# Exploring a minibinder interface on a phage coil-containing protein

The target is a coil-containing protein from an unclassified Caudoviricetes phage.

Target sequence: MLIYDKHRYNCAHHAIRRINELVGCDIHWSDGDEWQVEFVRTLRETFTPSKTPVDNCLVVMTDQLGAFHLGVYRNYMVEHNYVDNVILSDLGTIKEEFKRVRYYEYKNKAV

Starting binder: MKSYRELLTSVARKLIEVAKSFAGDEEVKSIVEEYQKLLDSVDYKSDDDQFEVMEQMVEEVLKLSLKSSPSPESEVLDIFFDFYDEFSEDN

Predicted starting complex, target first:
Amino acid sequence: MLIYDKHRYNCAHHAIRRINELVGCDIHWSDGDEWQVEFVRTLRETFTPSKTPVDNCLVVMTDQLGAFHLGVYRNYMVEHNYVDNVILSDLGTIKEEFKRVRYYEYKNKAV
Amino acid sequence: MKSYRELLTSVARKLIEVAKSFAGDEEVKSIVEEYQKLLDSVDYKSDDDQFEVMEQMVEEVLKLSLKSSPSPESEVLDIFFDFYDEFSEDN
């Protein structure tokens, strides 16, 4: 069954598109399997881990089966494409559904 | 507080175990040899260069895993996330 891989692909591409819109960057991941390598490079080059959520940060969630799901944090909610629907979930709901939640803040801050 | 070599050694061991789950013996041997060379040099590298070593280790196994069916790419990415999180706390 490939539902699992499809969900990760769909949520990841939604998340990065929303990040581009919200912070004005131009990050693109390929549609092929290589997007995971591009994701690693994106996190190294463009994002910094954060212990707490900040608006417009990338949210990396790990489900009970060990797969990741991606979303964007804004206004106390996580926006994510979950099973073909973009929904807003509060952090309490997210932390109940996912066994691990990580935050990555966009690095390119003008002073 | 761990040295970067200790952190990278932990990452290397985890990545080798994932590679063993899907790759052939020659591919795993090549990974082990490459990782040993990278680890032998790490104490002489800057912090940025040490982080780049981790990225190289992750990317190598990640690229190999994407050719496999079933692919363990989620396990590889989880190793990267844990290291990057810990690396950034020490900086």

All structures and binding outcomes here are computed, and none is measured in an experiment.

## The two contact helices

What happens when V58P/E59D enters the binder's third helix? The mutant comes out far behind the starting design in the prediction, with no reliable bound arrangement. Val58 originally grazes the target's Val40, while Glu59 meets its Val37 and forms a salt bridge with Arg41. Proline lacks the backbone hydrogen that a helix needs, making it the likelier culprit.

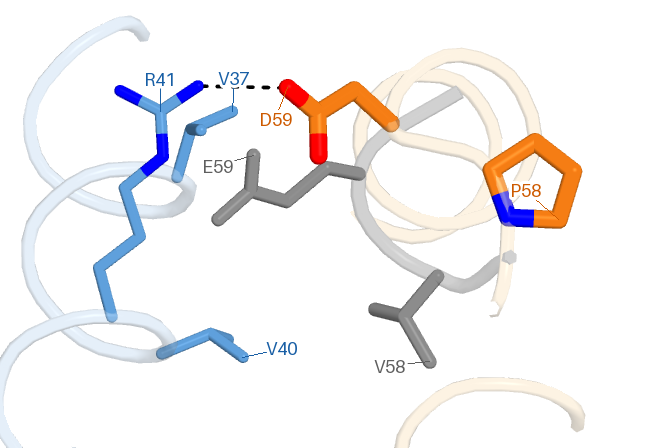
V58P/E59D beside target Val37, Val40 and Arg41, with old side chains gray, new ones orange and target residues blue. The close-ups each come from a single predicted structure, whose polar contacts are dashed; only those that persist from model to model count as bonds in the text.

How does the fourth helix take E73D/F81L? The pair is expected to enhance affinity and becomes the running best. Asp73 keeps the salt bridge to target Arg8 and adds a hydrogen bond to Gln36. Leu81 gives up the target's Phe39, Leu43 and Val60, keeps Phe68 and Arg102, and reaches Tyr104. Either the new bond or a better-fitting hydrophobic group could be responsible.

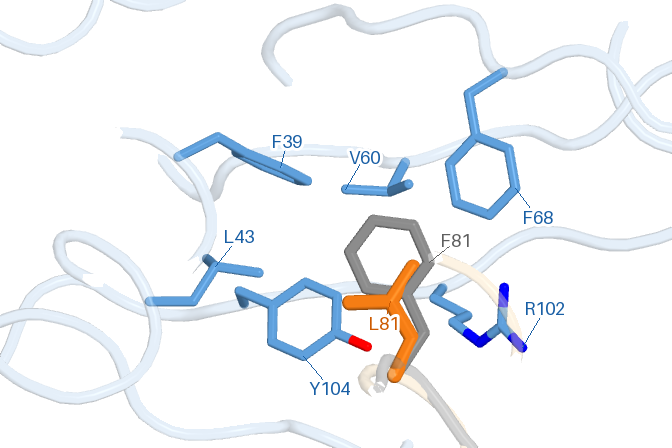
F81L among target Phe39, Leu43, Val60, Phe68, Arg102 and Tyr104.

And E59Q/L77Y on that background? It is far inferior by the score. Gln59 cannot keep the salt bridge to target Arg41. Tyr77 adds target Gln36 and Phe39 to leucine's contact with Phe68, but binder Leu62 loses Gln36, and Asp73 loses its bonds to Gln36 and Arg8. The ring may be crowding out its neighbors.

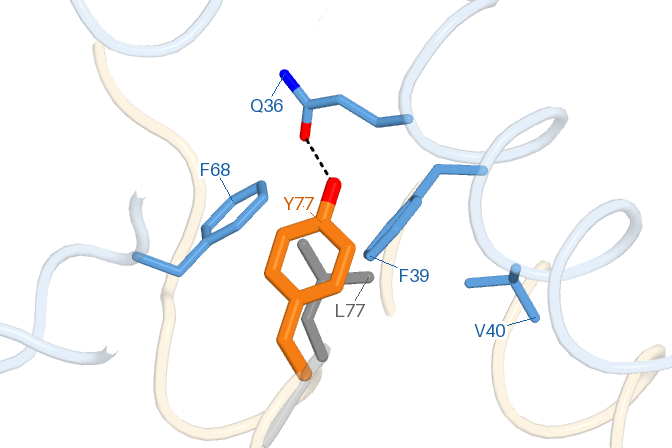
L77Y with target Gln36, Phe39 and Phe68.

What does L66V/S74R do? The predicted effect is negative. Binder Val66 still touches target Asp33, although valine suits a helix less well than leucine. Arg74 spreads over the target's Gly66, Ala67 and Phe68, but replaces serine's hydrogen bond to target Arg8 with a nearby like charge, a plausible source of repulsion.

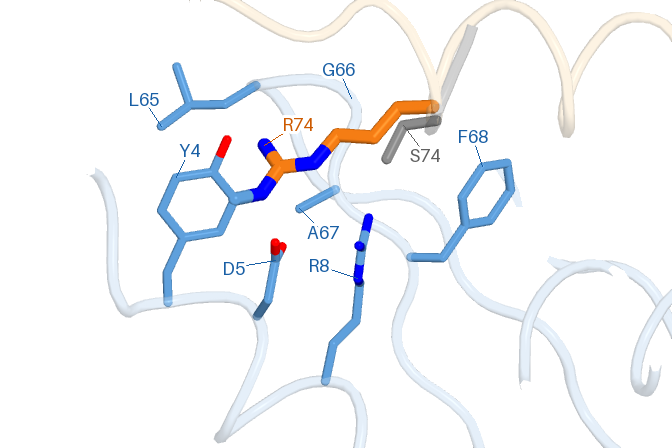
S74R near target Arg8, Gly66, Ala67 and Phe68.

What about E59V/S74N? This mutant is predicted to boost binding, and both mutations join the running best. Asn74 also drops the bond to target Arg8 and covers Gly66, Ala67 and Phe68, perhaps benefiting from being neutral. Val59 keeps target Val37 without the Arg41 salt bridge, so that bridge appears dispensable. Binder Leu81 also picks up target Phe39.

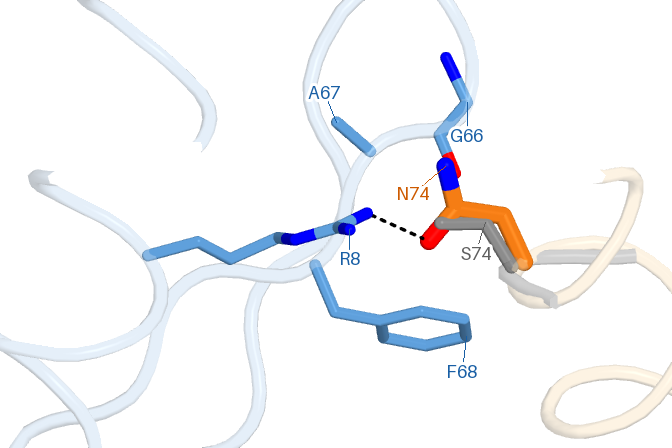
S74N near target Arg8, Gly66, Ala67 and Phe68.

## The central patch and its surroundings

Does E17S, in the binder's first helix, matter? The prediction is essentially unchanged, and the running best stays. Neither glutamate nor serine makes lasting contact with the target from here.

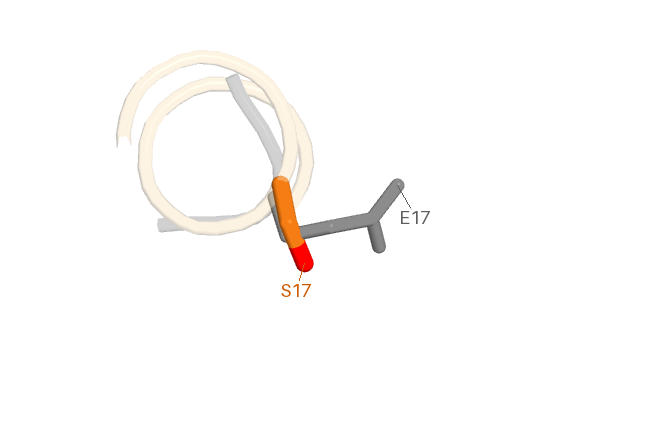
E17S, with no target residue near enough to draw.

How does F80Y/Y84L fare? It is expected to reduce affinity. Tyr80 keeps phenylalanine's contacts with target Val40 and Leu43 and adds hydrogen bonds to the backbone of Val40 and Arg44. Leu84, however, only touches target Leu43, giving up tyrosine's backbone bonds to Leu43 and Phe47 and its packing against Pro49 and Tyr104. The new bonds may not repay those losses.

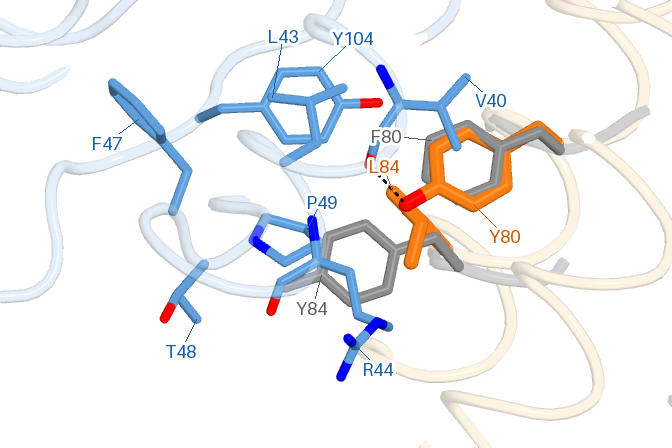
F80Y/Y84L with target Val40, Leu43, Arg44, Phe47, Pro49 and Tyr104.

Where does V59Y/F80K land? It comes out behind in the prediction. Tyr59 loses valine's contact with target Val37, and Lys80 keeps Val40 but loses Leu43. Binder Asp78 gains bonds to target Arg100 and Arg102, while Glu55 loses its salt bridges to Arg41 and Arg44. Placing a charge against a hydrophobic patch is probably part of the cost.

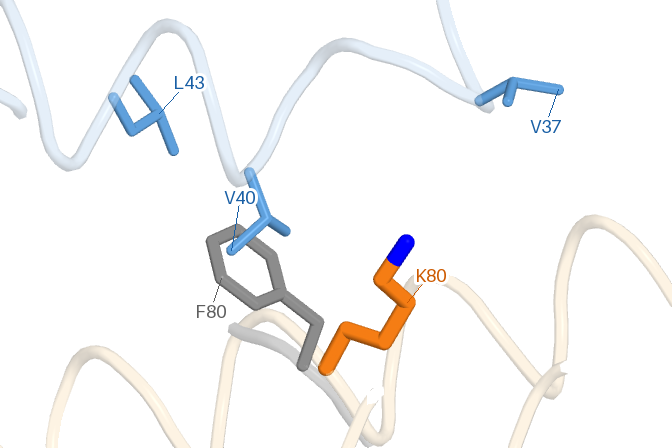
F80K beside target Val37, Val40 and Leu43.

What is the effect of E89A, near the binder's tail? The mutant is about level by the score and is not kept. Alanine loses both the packing and the salt bridge that Glu89 has with target Lys51. Such peripheral charge pairs often contribute little, because water competes for both partners.

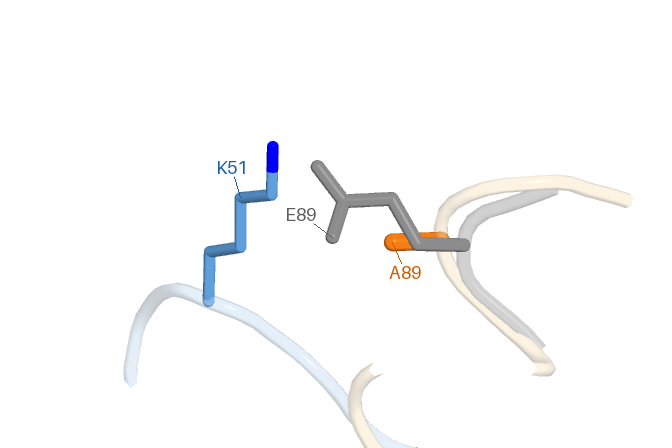
E89A beside target Lys51.

What comes of D73I/F80Y? It is predicted to diminish binding. Ile73 still touches target Gln36 but cannot form aspartate's hydrogen bond. Tyr80 again keeps target Val40 and Leu43 and bonds to the Val40 backbone. Both Tyr80 mutants fall behind, but each also removes hydrogen bonding elsewhere, so tyrosine's own effect remains uncertain.

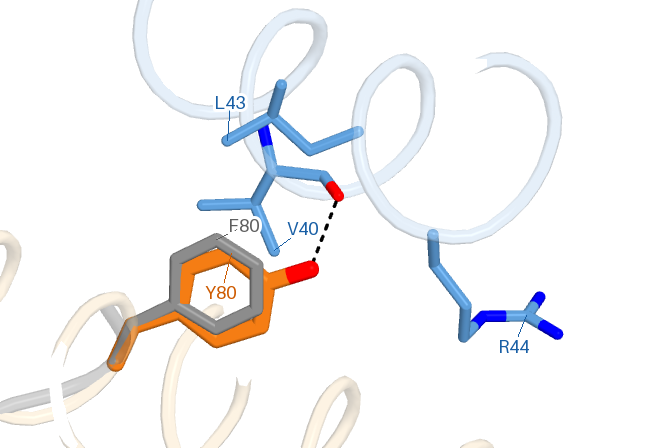
F80Y with target Val40, Leu43 and Arg44.

How about L77Q/D85S? The predicted effect is strongly negative, and the binder has no dependable placement. Leu77 normally rests on target Gln36 and Phe68, while Asp85 pairs with Arg102 and hydrogen-bonds to Tyr104. Glutamine puts a polar group in a partly hydrophobic site and serine removes a charge, so either could contribute.

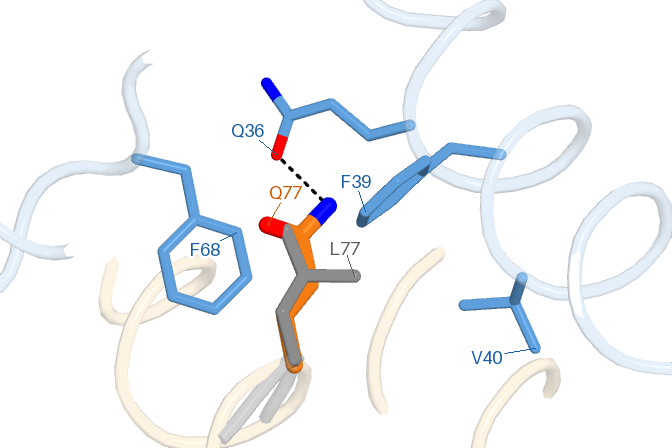
L77Q with target Gln36, Phe39 and Phe68.

What if E55M/D85N neutralizes two acids? Predicted affinity hardly moves, and the running best stands. Met55 trades salt bridges with target Arg41 and Arg44 for packing against both and against Val40. Asn85 loses the bridge to target Arg102 but keeps the Tyr104 hydrogen bond and touches Pro49, while binder Asp78 gains a bridge to Arg100. Neither lost charge seems essential.

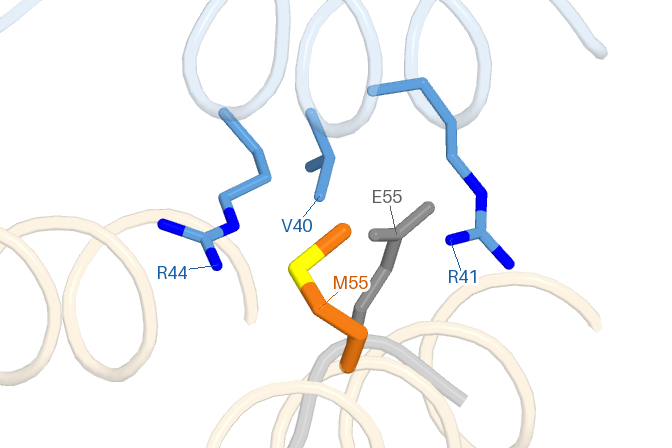
E55M beside target Val40, Arg41 and Arg44.

What follows from K63Y/L81F? It is expected to reduce affinity sharply, and no convincing complex emerges. In the running best, Lys63 lies on target Val37 near Arg41, and Leu81 meets Phe39, Phe68, Arg102 and Tyr104. The starting design accommodates Phe81, so suspicion falls on Tyr63 or on the combination in this altered background.

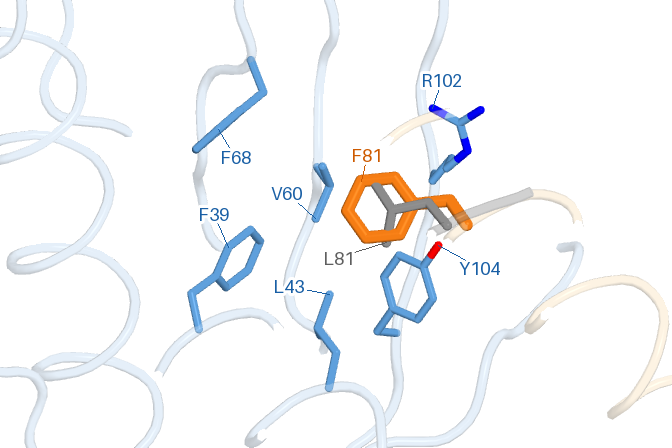
L81F among target Phe39, Leu43, Val60, Phe68, Arg102 and Tyr104.

And V58P/F80L? This mutant is far inferior by the score, again without a trustworthy bound model. Val58 and Phe80 both normally touch target Val40, with Phe80 also covering Leu43. Both Pro58 mutants behave alike, which suggests a disrupted helix and leaves Leu80 hard to judge.

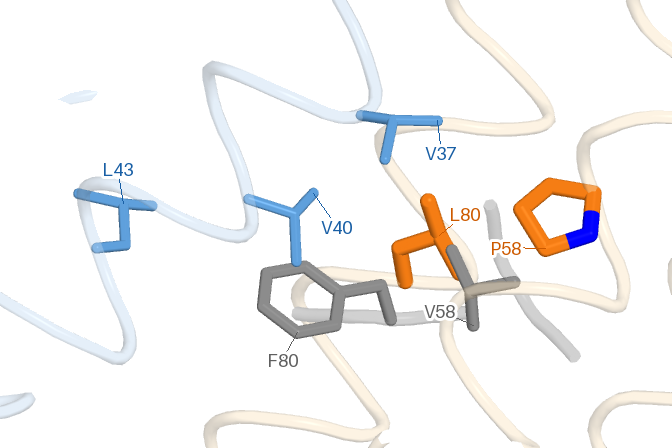
V58P/F80L near target Val37, Val40 and Leu43.

## The charged flanks and the third helix

What do the charge-preserving swaps K63R/D78E change? The predicted effect is roughly neutral, and they are not carried forward. Arg63 adds a salt bridge to target Glu34 while remaining near the positive Arg41. Glu78 pairs with target Arg100 as well as Arg102, but binder Leu77 loses target Gln36. Extra salt bridges need not yield a net gain.

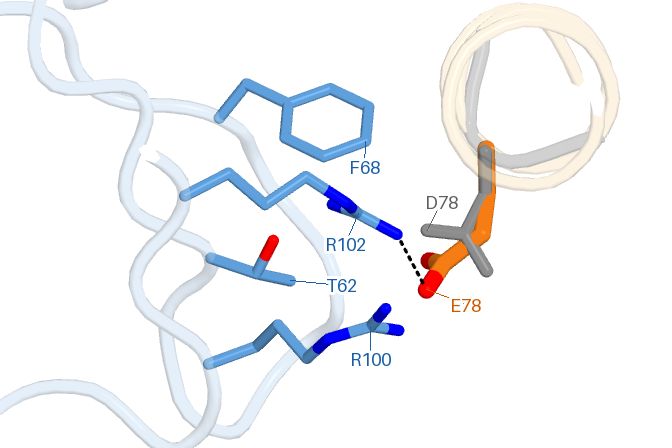
D78E near target Phe68, Arg100 and Arg102.

How does E55T/L66F compare? It comes out ahead in the prediction and becomes the running best. Binder Phe66 extends leucine's contact with target Asp33 to Gln36 and Val37. Thr55 rests against target Arg41 and Arg44 without glutamate's salt bridges, while binder Glu52 now pairs with Arg41 and the Asp48 backbone bonds to Arg44. Broader packing and rearranged polar contacts may both help.

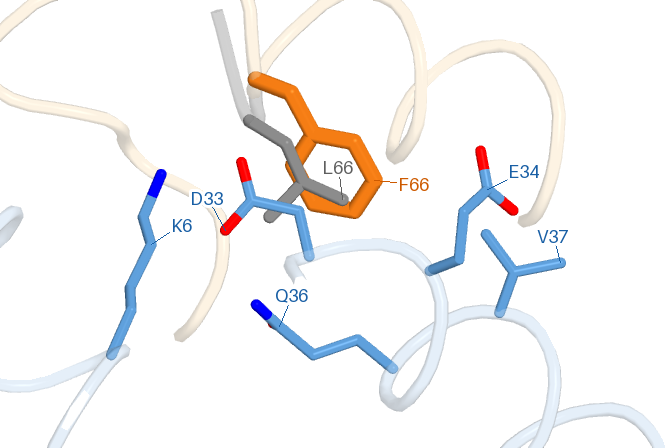
L66F with target Asp33, Gln36 and Val37.

What does F51L do alone? The mutant is superior by the score and is carried forward. Binder Leu51 lies against target Arg44 just as phenylalanine does, so the contacts do not explain the gain.

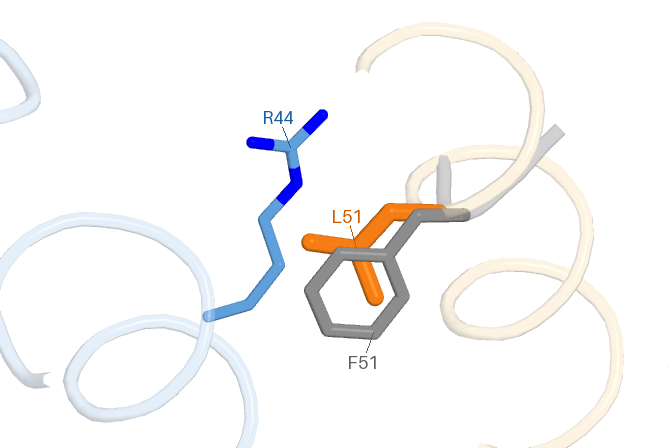
F51L beside target Arg44.

What of E34K/F66I? It is predicted to diminish binding greatly. Binder position 34 has no persistent target contact with either charge. Ile66 keeps only target Asp33, losing Gln36 and Val37, and binder Asp73 also lets go of Gln36. This suggests the ring supports that corner of the interface, though an indirect effect of the charge reversal remains possible.

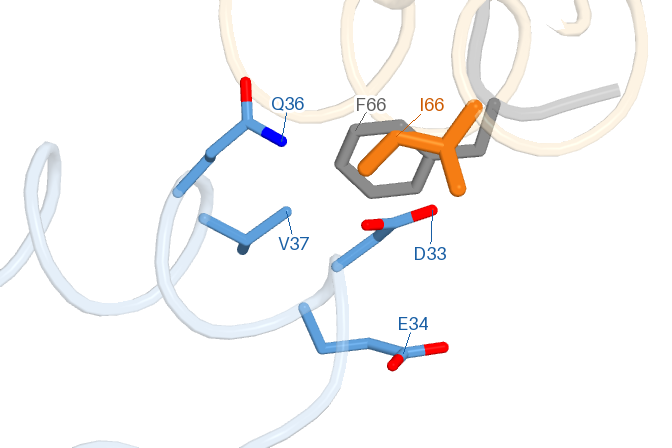
F66I with target Asp33, Gln36 and Val37.

## What the target asks of a binder

The best design overall carries F51L/E55T/E59V/L66F/E73D/S74N/F81L. It comes out far ahead of the start in the prediction, and its interface is modelled with confidence.

Final binder: MKSYRELLTSVARKLIEVAKSFAGDEEVKSIVEEYQKLLDSVDYKSDDDQLEVMTQMVVEVLKLSFKSSPSPDNEVLDIFLDFYDEFSEDN

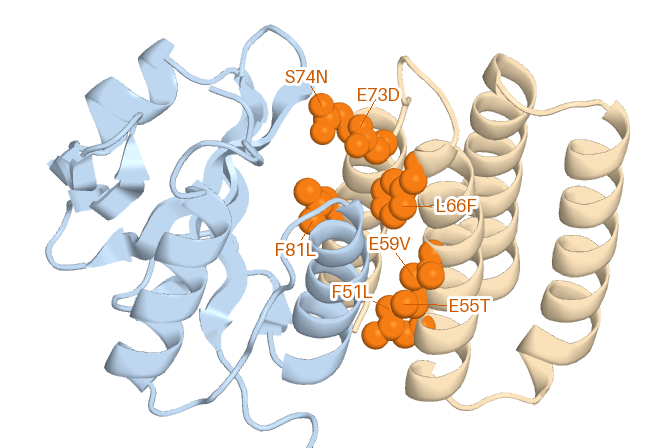
The final complex, with the target pale blue, the binder pale orange and side chains that differ from the start as orange spheres.

The predictions favor hydrophobic side chains along the binder's third helix: Leu51 against target Arg44, Val58 against Val40, Val59 and Leu62 against Val37, and Phe66 across Asp33, Gln36 and Val37. On the fourth helix, they favor Leu77 and Leu81 against target Phe68, Phe80 over Val40 and Leu43, and Tyr84 for both packing and bonds to the target backbone.

Around this core, the favored polar residues are Asp73, bonded to target Gln36, and a neutral Asn74. Binder Asp48 and Glu52 complement the target's Arg41 and Arg44, while Asp78, Asp82 and Asp85 face the Arg100 and Arg102 patch. The charges at binder positions 55, 59, 85 and 89 appear replaceable.

The predictions argue against proline at binder position 58, tyrosine at 59 or 63, valine or isoleucine at 66, isoleucine at 73, arginine at 74, and replacing Leu77, Phe80 or Tyr84. These warnings all come from paired mutations, so the blame on any single residue is an inference.